User: How does this 63-residue minibinder sit on MlaB, the intermembrane phospholipid transport system binding protein from Gammaproteobacteria?

Target: MSESLSWMQTGDTLALSGELDQVVLLPLWEMREEAVKGITCIDLSRVSRVDTGGLALLLHLIDLAKKQGNNVTLQGVNDKVYTLAKLYNLPADVLPR

Starting design: SFALRNFAYEIVNLGKLYAKEKNKNGKVSKEDVKEFVKGLESFFSEEDLKILHEIEEEVLSQL

Co-folded model of the target and the binder:
């Protein structure tokens, strides 16, 4: 059974939990501007799985935060996420640390 | 860029999934797909954007 994706803003950190994949992306996508408001860190330590759809959503969140004037760092990122970004030849700085 | 084309297809097809889930009737709005794709454009070079838009138009023409 696919786990739901959930998120919670605690201070300046957006913590994601569950699976970050194409099946569950819609709720976070619809709330994306509110979810990243005021954040400087996205915590993925509780994310169990990331696929291509999850990577796309993560990039959207990073982009939105930057457009709101915030530099965002990532925490708890699985090496597979970086491997996916490299596979698609994305610039090195798309996944800030 | 064969890897880039694969990524572009996955991005646009995810846009279709998003658009389909958003519409209770299961219809896929081209505008909703374009909105999803637009949010990722800042991560692509000008050259790669041409490929992304080519793939987007190809997929949308099949709707």
């Amino acid at each position: 059974m696919s786990e739901s994706l959930s998120w919670m803003q605690t201070g300046d950190t957006l913590a994601l939990s569950g699976e970050l994949d194409q099946v569950v992306l819609l709720p976070l996508w619809e709330m994306r501007e509110e979810a990243v408001k005021g954040i400087t860190c996205i915590d993925l330590s509780r994310v169990s799985r990331v696929d291509t759809g999850g990577l796309a959503l993560l990039l959207h969140l990073i982009d939105l935060a930057k457009k709101q004037g915030n530099n965002v760092t990532l925490q708890g990122v699985n090496d597979k996420v970086y491997t996916l970004a490299k596979l698609y030849n994305l610039p090195a700085d798309v996944l800030p640390r | 860029s064969f890897a880039l084309r694969n990524f572009a297809y996955e991005i646009v097809n995810l846009g279709k999934l998003y658009a389909k889930e958003k519409n209770k009737n299961g219809k896929v709005s081209k505008e909703d797909v374009k909105e999803f794709v637009k949010g990722l454009e800042s991560f692509f070079s000008e050259e790669d954007l041409k490929i992304l838009h080519e793939i987007e138009e190809e997929v949308l023409s099949q709707l």

Expert: Two binder helices form the interface. On the first, F7 rests against the target's T52, Y88 and L90, E10 hydrogen-bonds to T52, L14 and L17 meet Q22, and Y18 lies against L26 and W29. On the second, F36, L40, S42 and F43 cover a target surface running from W29 past H60 to D63. All structures and effects on binding here are computed, not measured.

User: Do L14H, F36S and F43V give better affinity than the starting design has?

Expert: No, predicted affinity is poorer. L14 touches the target's Q22 and G53, F36 meets W29, and F43 covers L59, D63 and V94. The candidate cannot be placed reliably. Lost hydrophobic surface is a plausible cause, though no single mutation can be blamed.

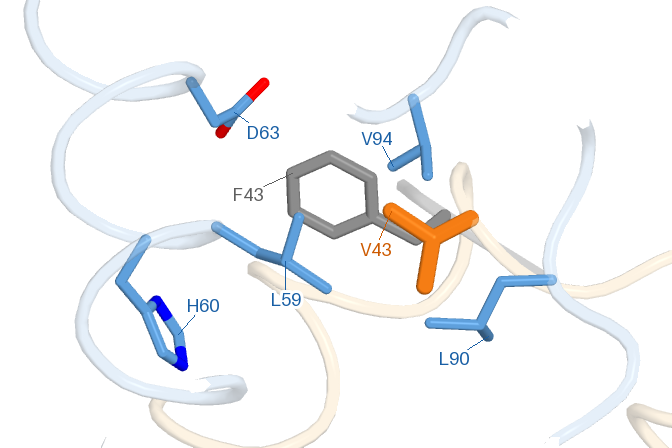
F43V, with the old side chain gray, the new one orange, and target residues including L59, D63 and V94 blue. The close-ups each come from a single predicted structure, whose polar contacts are dashed; the text follows the consensus of the predictions, so the two can differ.

User: Are L14S and F36G likely to reinforce the interaction?

Expert: No, they are predicted to undermine it, and no dependable pose emerges. Serine offers the target's Q22 and G53 less surface, while glycine removes the ring against W29 and may loosen the binder's second helix.

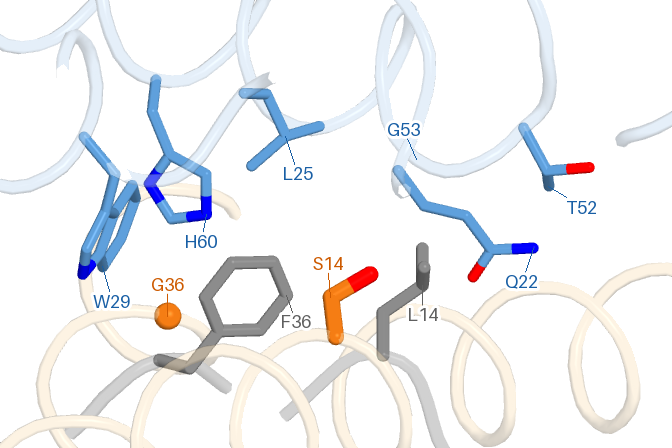
L14S and F36G beside target Q22, W29, G53 and H60.

User: Is F43L worth pursuing?

Expert: Not for binding, which is predicted to stay about the same. Leucine keeps the target's L59 but loses D63 and V94. A new contact between binder L40 and target W29 may compensate. The starting design remains the current lead.

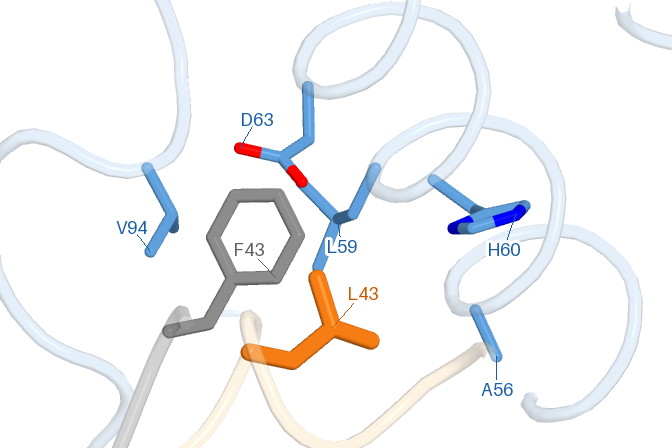
F43L near target L59, D63 and V94.

User: Do L14Q and F43Y reduce affinity?

Expert: No, they raise predicted affinity, and this candidate becomes the current lead. Both keep the old packing and add hydrogen bonds: Q14 to the target's Q22, and Y43 to the backbone of L59 and to D63. These patches seem to welcome polar groups, though the pair's contributions are not separated here.

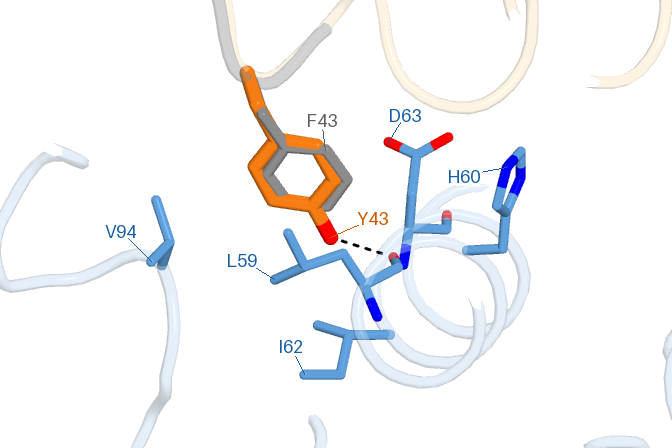
F43Y among target L59, I62, D63 and V94.

User: Is the combination N6L, E10Y and F36A favourable or unfavourable?

Expert: Strongly unfavourable in the prediction. In the current lead, N6 grazes the target's Y88, E10 lies against T52 and Y88, and F36 contacts W29, A56 and H60. The candidate's placement is uncertain, so crowding by tyrosine and a gap left by alanine are only possibilities.

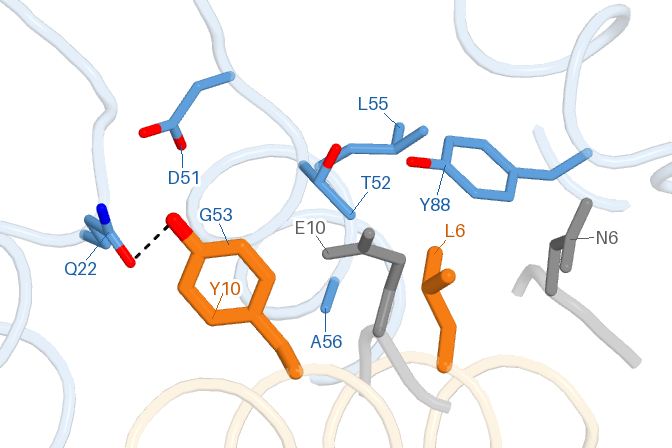
E10Y and N6L near target T52 and Y88.

User: Do F2I and E10D improve on the current lead's affinity?

Expert: Yes, computed affinity is better, and both are carried forward. The shorter D10 gives up packing against the target's T52 and hydrogen-bonds to Y88. Binder position 2 has no consistent contact before or after, making D10 the likelier contributor, although it is not tested alone.

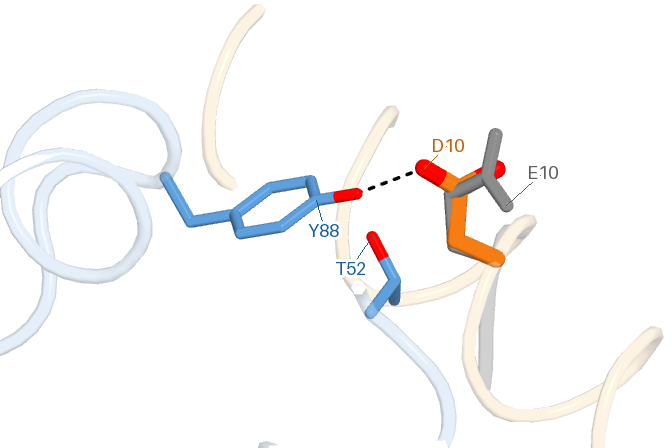
E10D beside target T52 and Y88.

User: Is Y18L likely to reinforce the interaction?

Expert: Yes, reinforcement is predicted, and L18 joins the current lead. Tyrosine's hydrogen bonds to the target's W29 and E30 disappear, but leucine keeps L26 and W29 and adds L25. Hydrophobic fit appears to matter more here than those bonds. Binder Q14 also gains a hydrogen bond to the target's Q22 backbone.

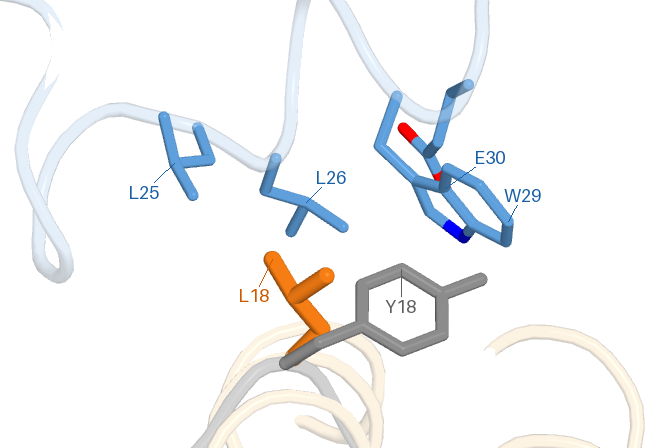
Y18L with target L25, L26, W29 and E30.

User: Is the L40V candidate worth pursuing?

Expert: No, it is expected to bind worse. Leucine reaches the target's L59 and H60, whereas valine reaches only H60. It is probably too short, and its branching near the backbone suits helices less well.

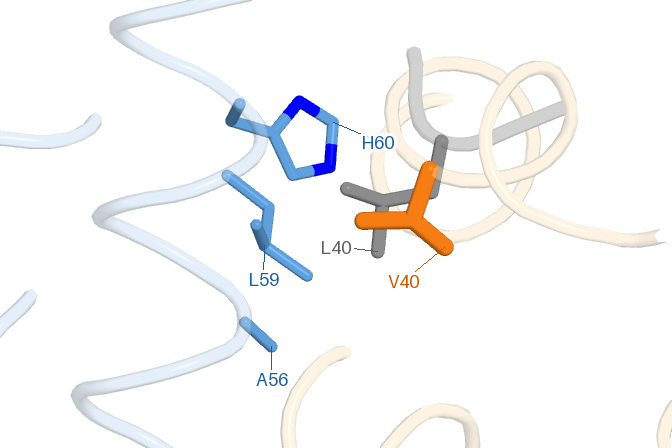
L40V near target A56, L59 and H60.

User: Do A3P, N23S and F36Y lower affinity?

Expert: No, modelled affinity is about level, and none is kept. P3 retains the target's Y88 but loses N89, while Y36 retains W29 and H60 but loses A56. Binder loop position 23 makes no lasting contact either way.

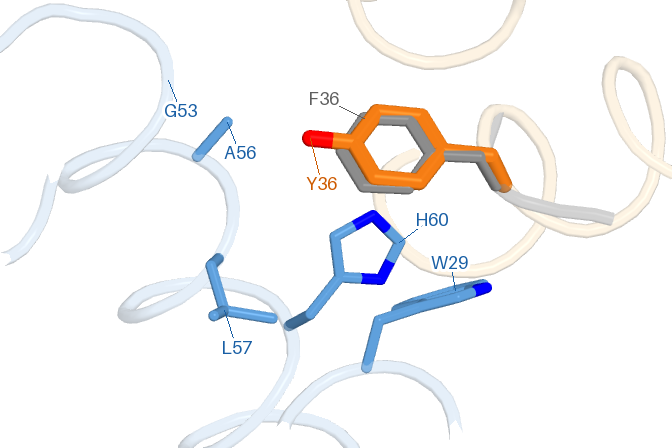
F36Y beside target W29, A56 and H60.

User: Are S1N, L18D and L40P favourable or unfavourable together?

Expert: They are predicted to be very unfavourable, with no reliable pose. S1 only brushes the target's N89, but L18 sits against L25, L26 and W29, and L40 against L59 and H60. Burying a charge in a hydrophobic patch and putting proline inside a helix could each be costly.

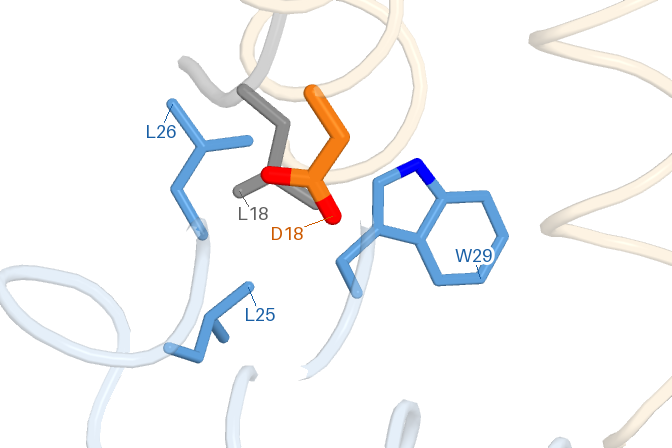
L18D near target L25, L26 and W29.

User: Do Q14L and L40F give better affinity?

Expert: No, predicted affinity is far poorer. L14 still touches the target's L25 and G53 but loses Q22, including the backbone hydrogen bond. F40 keeps the target's L59 and H60 and adds A56. This candidate alone cannot apportion the loss.

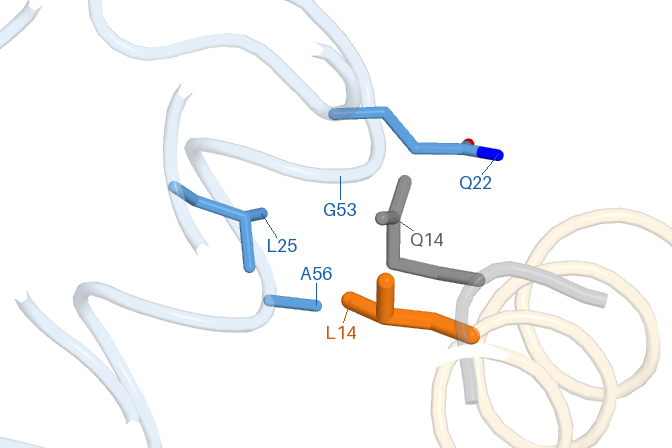
Q14L among target Q22, L25, G53 and A56.

User: Is Q14L by itself likely to reinforce the interaction?

Expert: No, it is predicted to undermine it severely, even without L40F. The contacts with target Q22 vanish again. In both candidates, binder D10 also loses its hydrogen bond to Y88, and binder E35 its salt bridge to R32. Glutamine may therefore help position the whole interface.

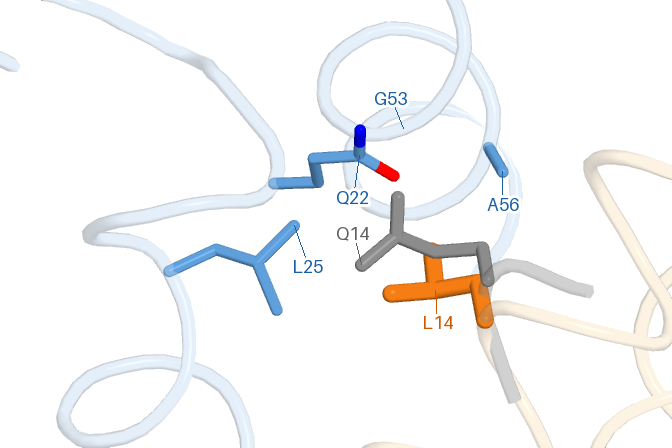
Q14L beside target Q22, L25 and G53.

User: Is a candidate with A3E, S42D and Y43F worth pursuing?

Expert: No, its computed binding is worse. E3 trades the target's N89 for L87. D42 replaces a hydrogen bond to target D63 with a close approach of two negative charges, though it gains a salt bridge to K67. F43 keeps tyrosine's packing without its hydrogen bonds. Either change near D63 could contribute.

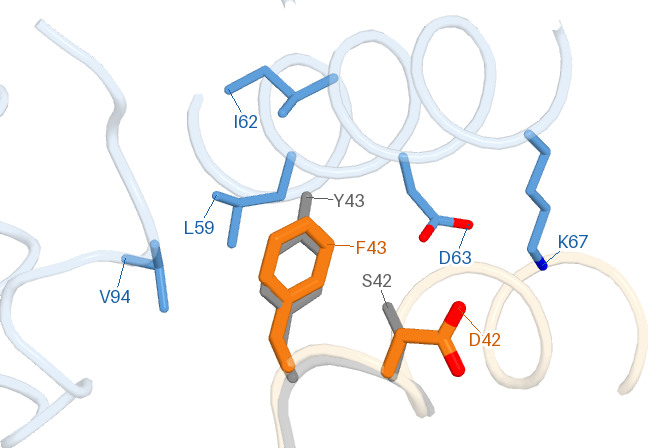
Y43F and S42D with target L59, D63, K67 and V94.

User: Does S42W reduce affinity?

Expert: Yes, predicted affinity falls. Tryptophan leans on the target's D63 without serine's hydrogen bond, and binder Y43 loses its hold on D63 too. A small, neutral hydrogen-bond donor seems to suit this spot better.

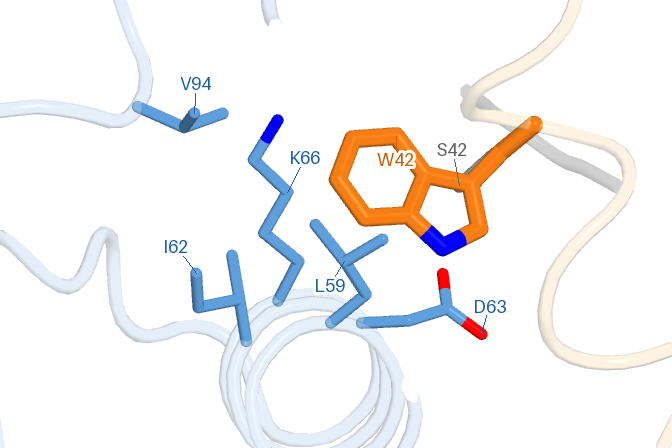
S42W near target I62, D63 and K66.

User: Are A3P, A8M and F36Y favourable or unfavourable?

Expert: Favourable in the prediction, and all three enter the current lead. P3 and Y36 make the same contacts as in their earlier, neutral candidate, and Q14 again loses its bond to the target's Q22 backbone. This time, binder S1 hydrogen-bonds to target N89, and binder L4 forms a backbone-to-backbone hydrogen bond with Y88. The candidates differ only in carrying A8M or N23S. Neither position steadily touches the target, so any effect is presumably indirect.

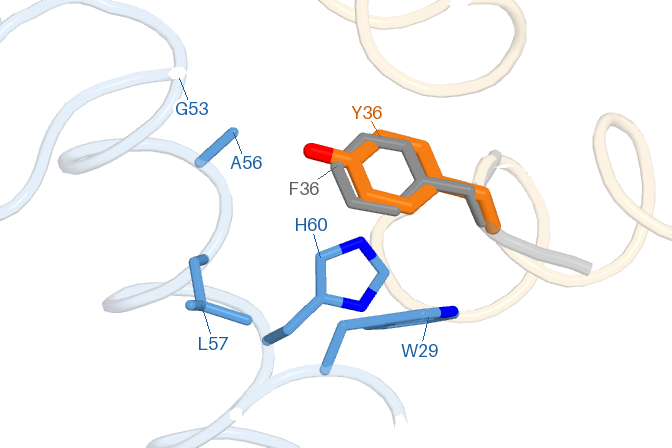
F36Y among target W29, A56, L57 and H60.

User: Do Y36I and Y43V give better affinity than the current lead has?

Expert: No, modelled affinity is much poorer, and the binder's position becomes uncertain. Y36 spans the target's W29 and H60, while Y43 covers L59, D63 and V94. Smaller, branched side chains probably cannot fill these sites, and valine lacks a hydrogen-bonding hydroxyl.

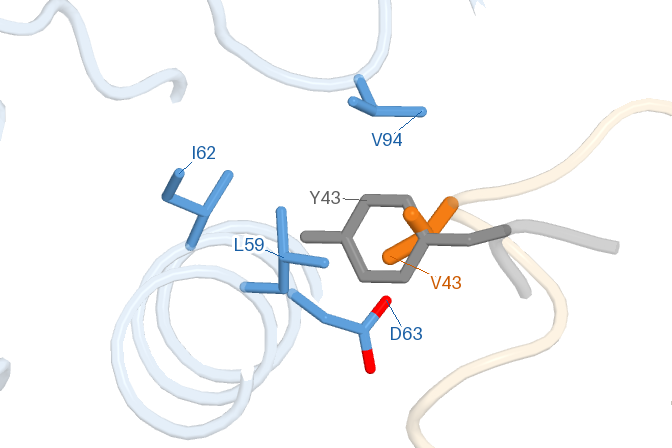
Y43V near target L59, D63 and V94.

User: Are L17F and Y36A likely to strengthen the interaction?

Expert: No, they are expected to weaken it. F17 keeps the target's Q22 and adds V23. A36 still touches W29 and keeps its backbone hydrogen bond to H60, but no longer packs against that histidine. Losing the ring may outweigh the added contact.

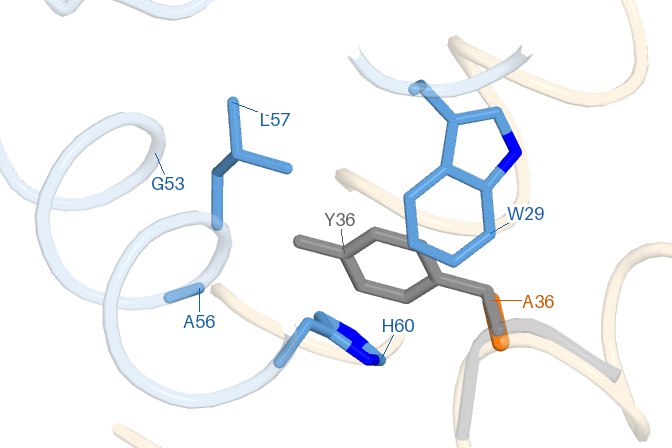
Y36A beside target W29 and H60.

User: Is G39Y worth pursuing?

Expert: No, it is predicted to bind far worse. Glycine only skims the target's H60 and D63, whereas tyrosine contacts W29, R32, H60 and L64. Those added contacts do not explain the loss; perhaps the ring prevents the helix from settling closely.

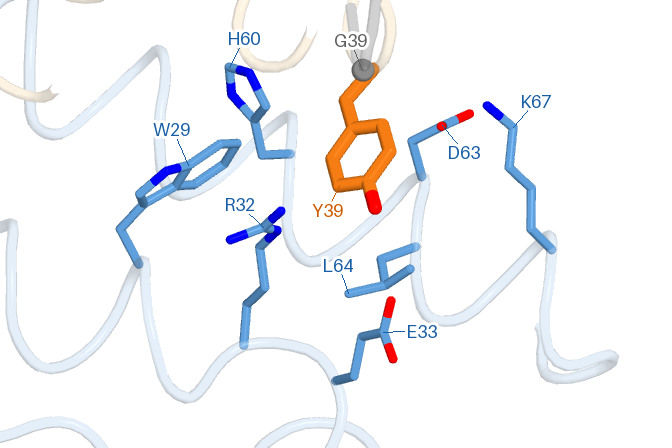
G39Y among target W29, R32, H60 and L64.

User: Which design comes out best overall?

Expert: The current lead, carrying F2I, A3P, A8M, E10D, L14Q, Y18L, F36Y and F43Y. It is predicted to bind far better than the start, with a confidently modelled interface.

Its sequence: SIPLRNFMYDIVNQGKLLAKEKNKNGKVSKEDVKEYVKGLESYFSEEDLKILHEIEEEVLSQL

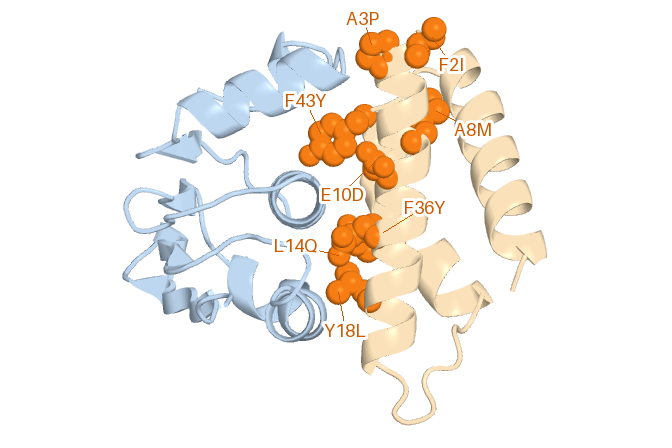
The final complex, with the target pale blue, the binder pale orange, and side chains that differ from the start as orange spheres.

User: What does MlaB want from a binder?

Expert: The predictions favour two helices combining hydrophobic packing with well-placed polar groups. On the first, they favour glutamine at 14 beside the target's Q22 and leucine at 18 against L25, L26 and W29. The binder's F7, D10 and N-terminal backbone gather around target Y88.

On the second, they favour an aromatic ring at 36 against the target's W29 and H60, glycine at 39, leucine at 40 reaching L59, and serine at 42 bonding to D63. Tyrosine at 43 offers both packing and hydrogen bonds, though its support comes from combined mutations.

They argue against leucine at 14, valine at 40 and bulky rings at 39 or 42. Less directly, they discourage small residues at 36, valine at 43, acids at 18 or 42, and proline at 40.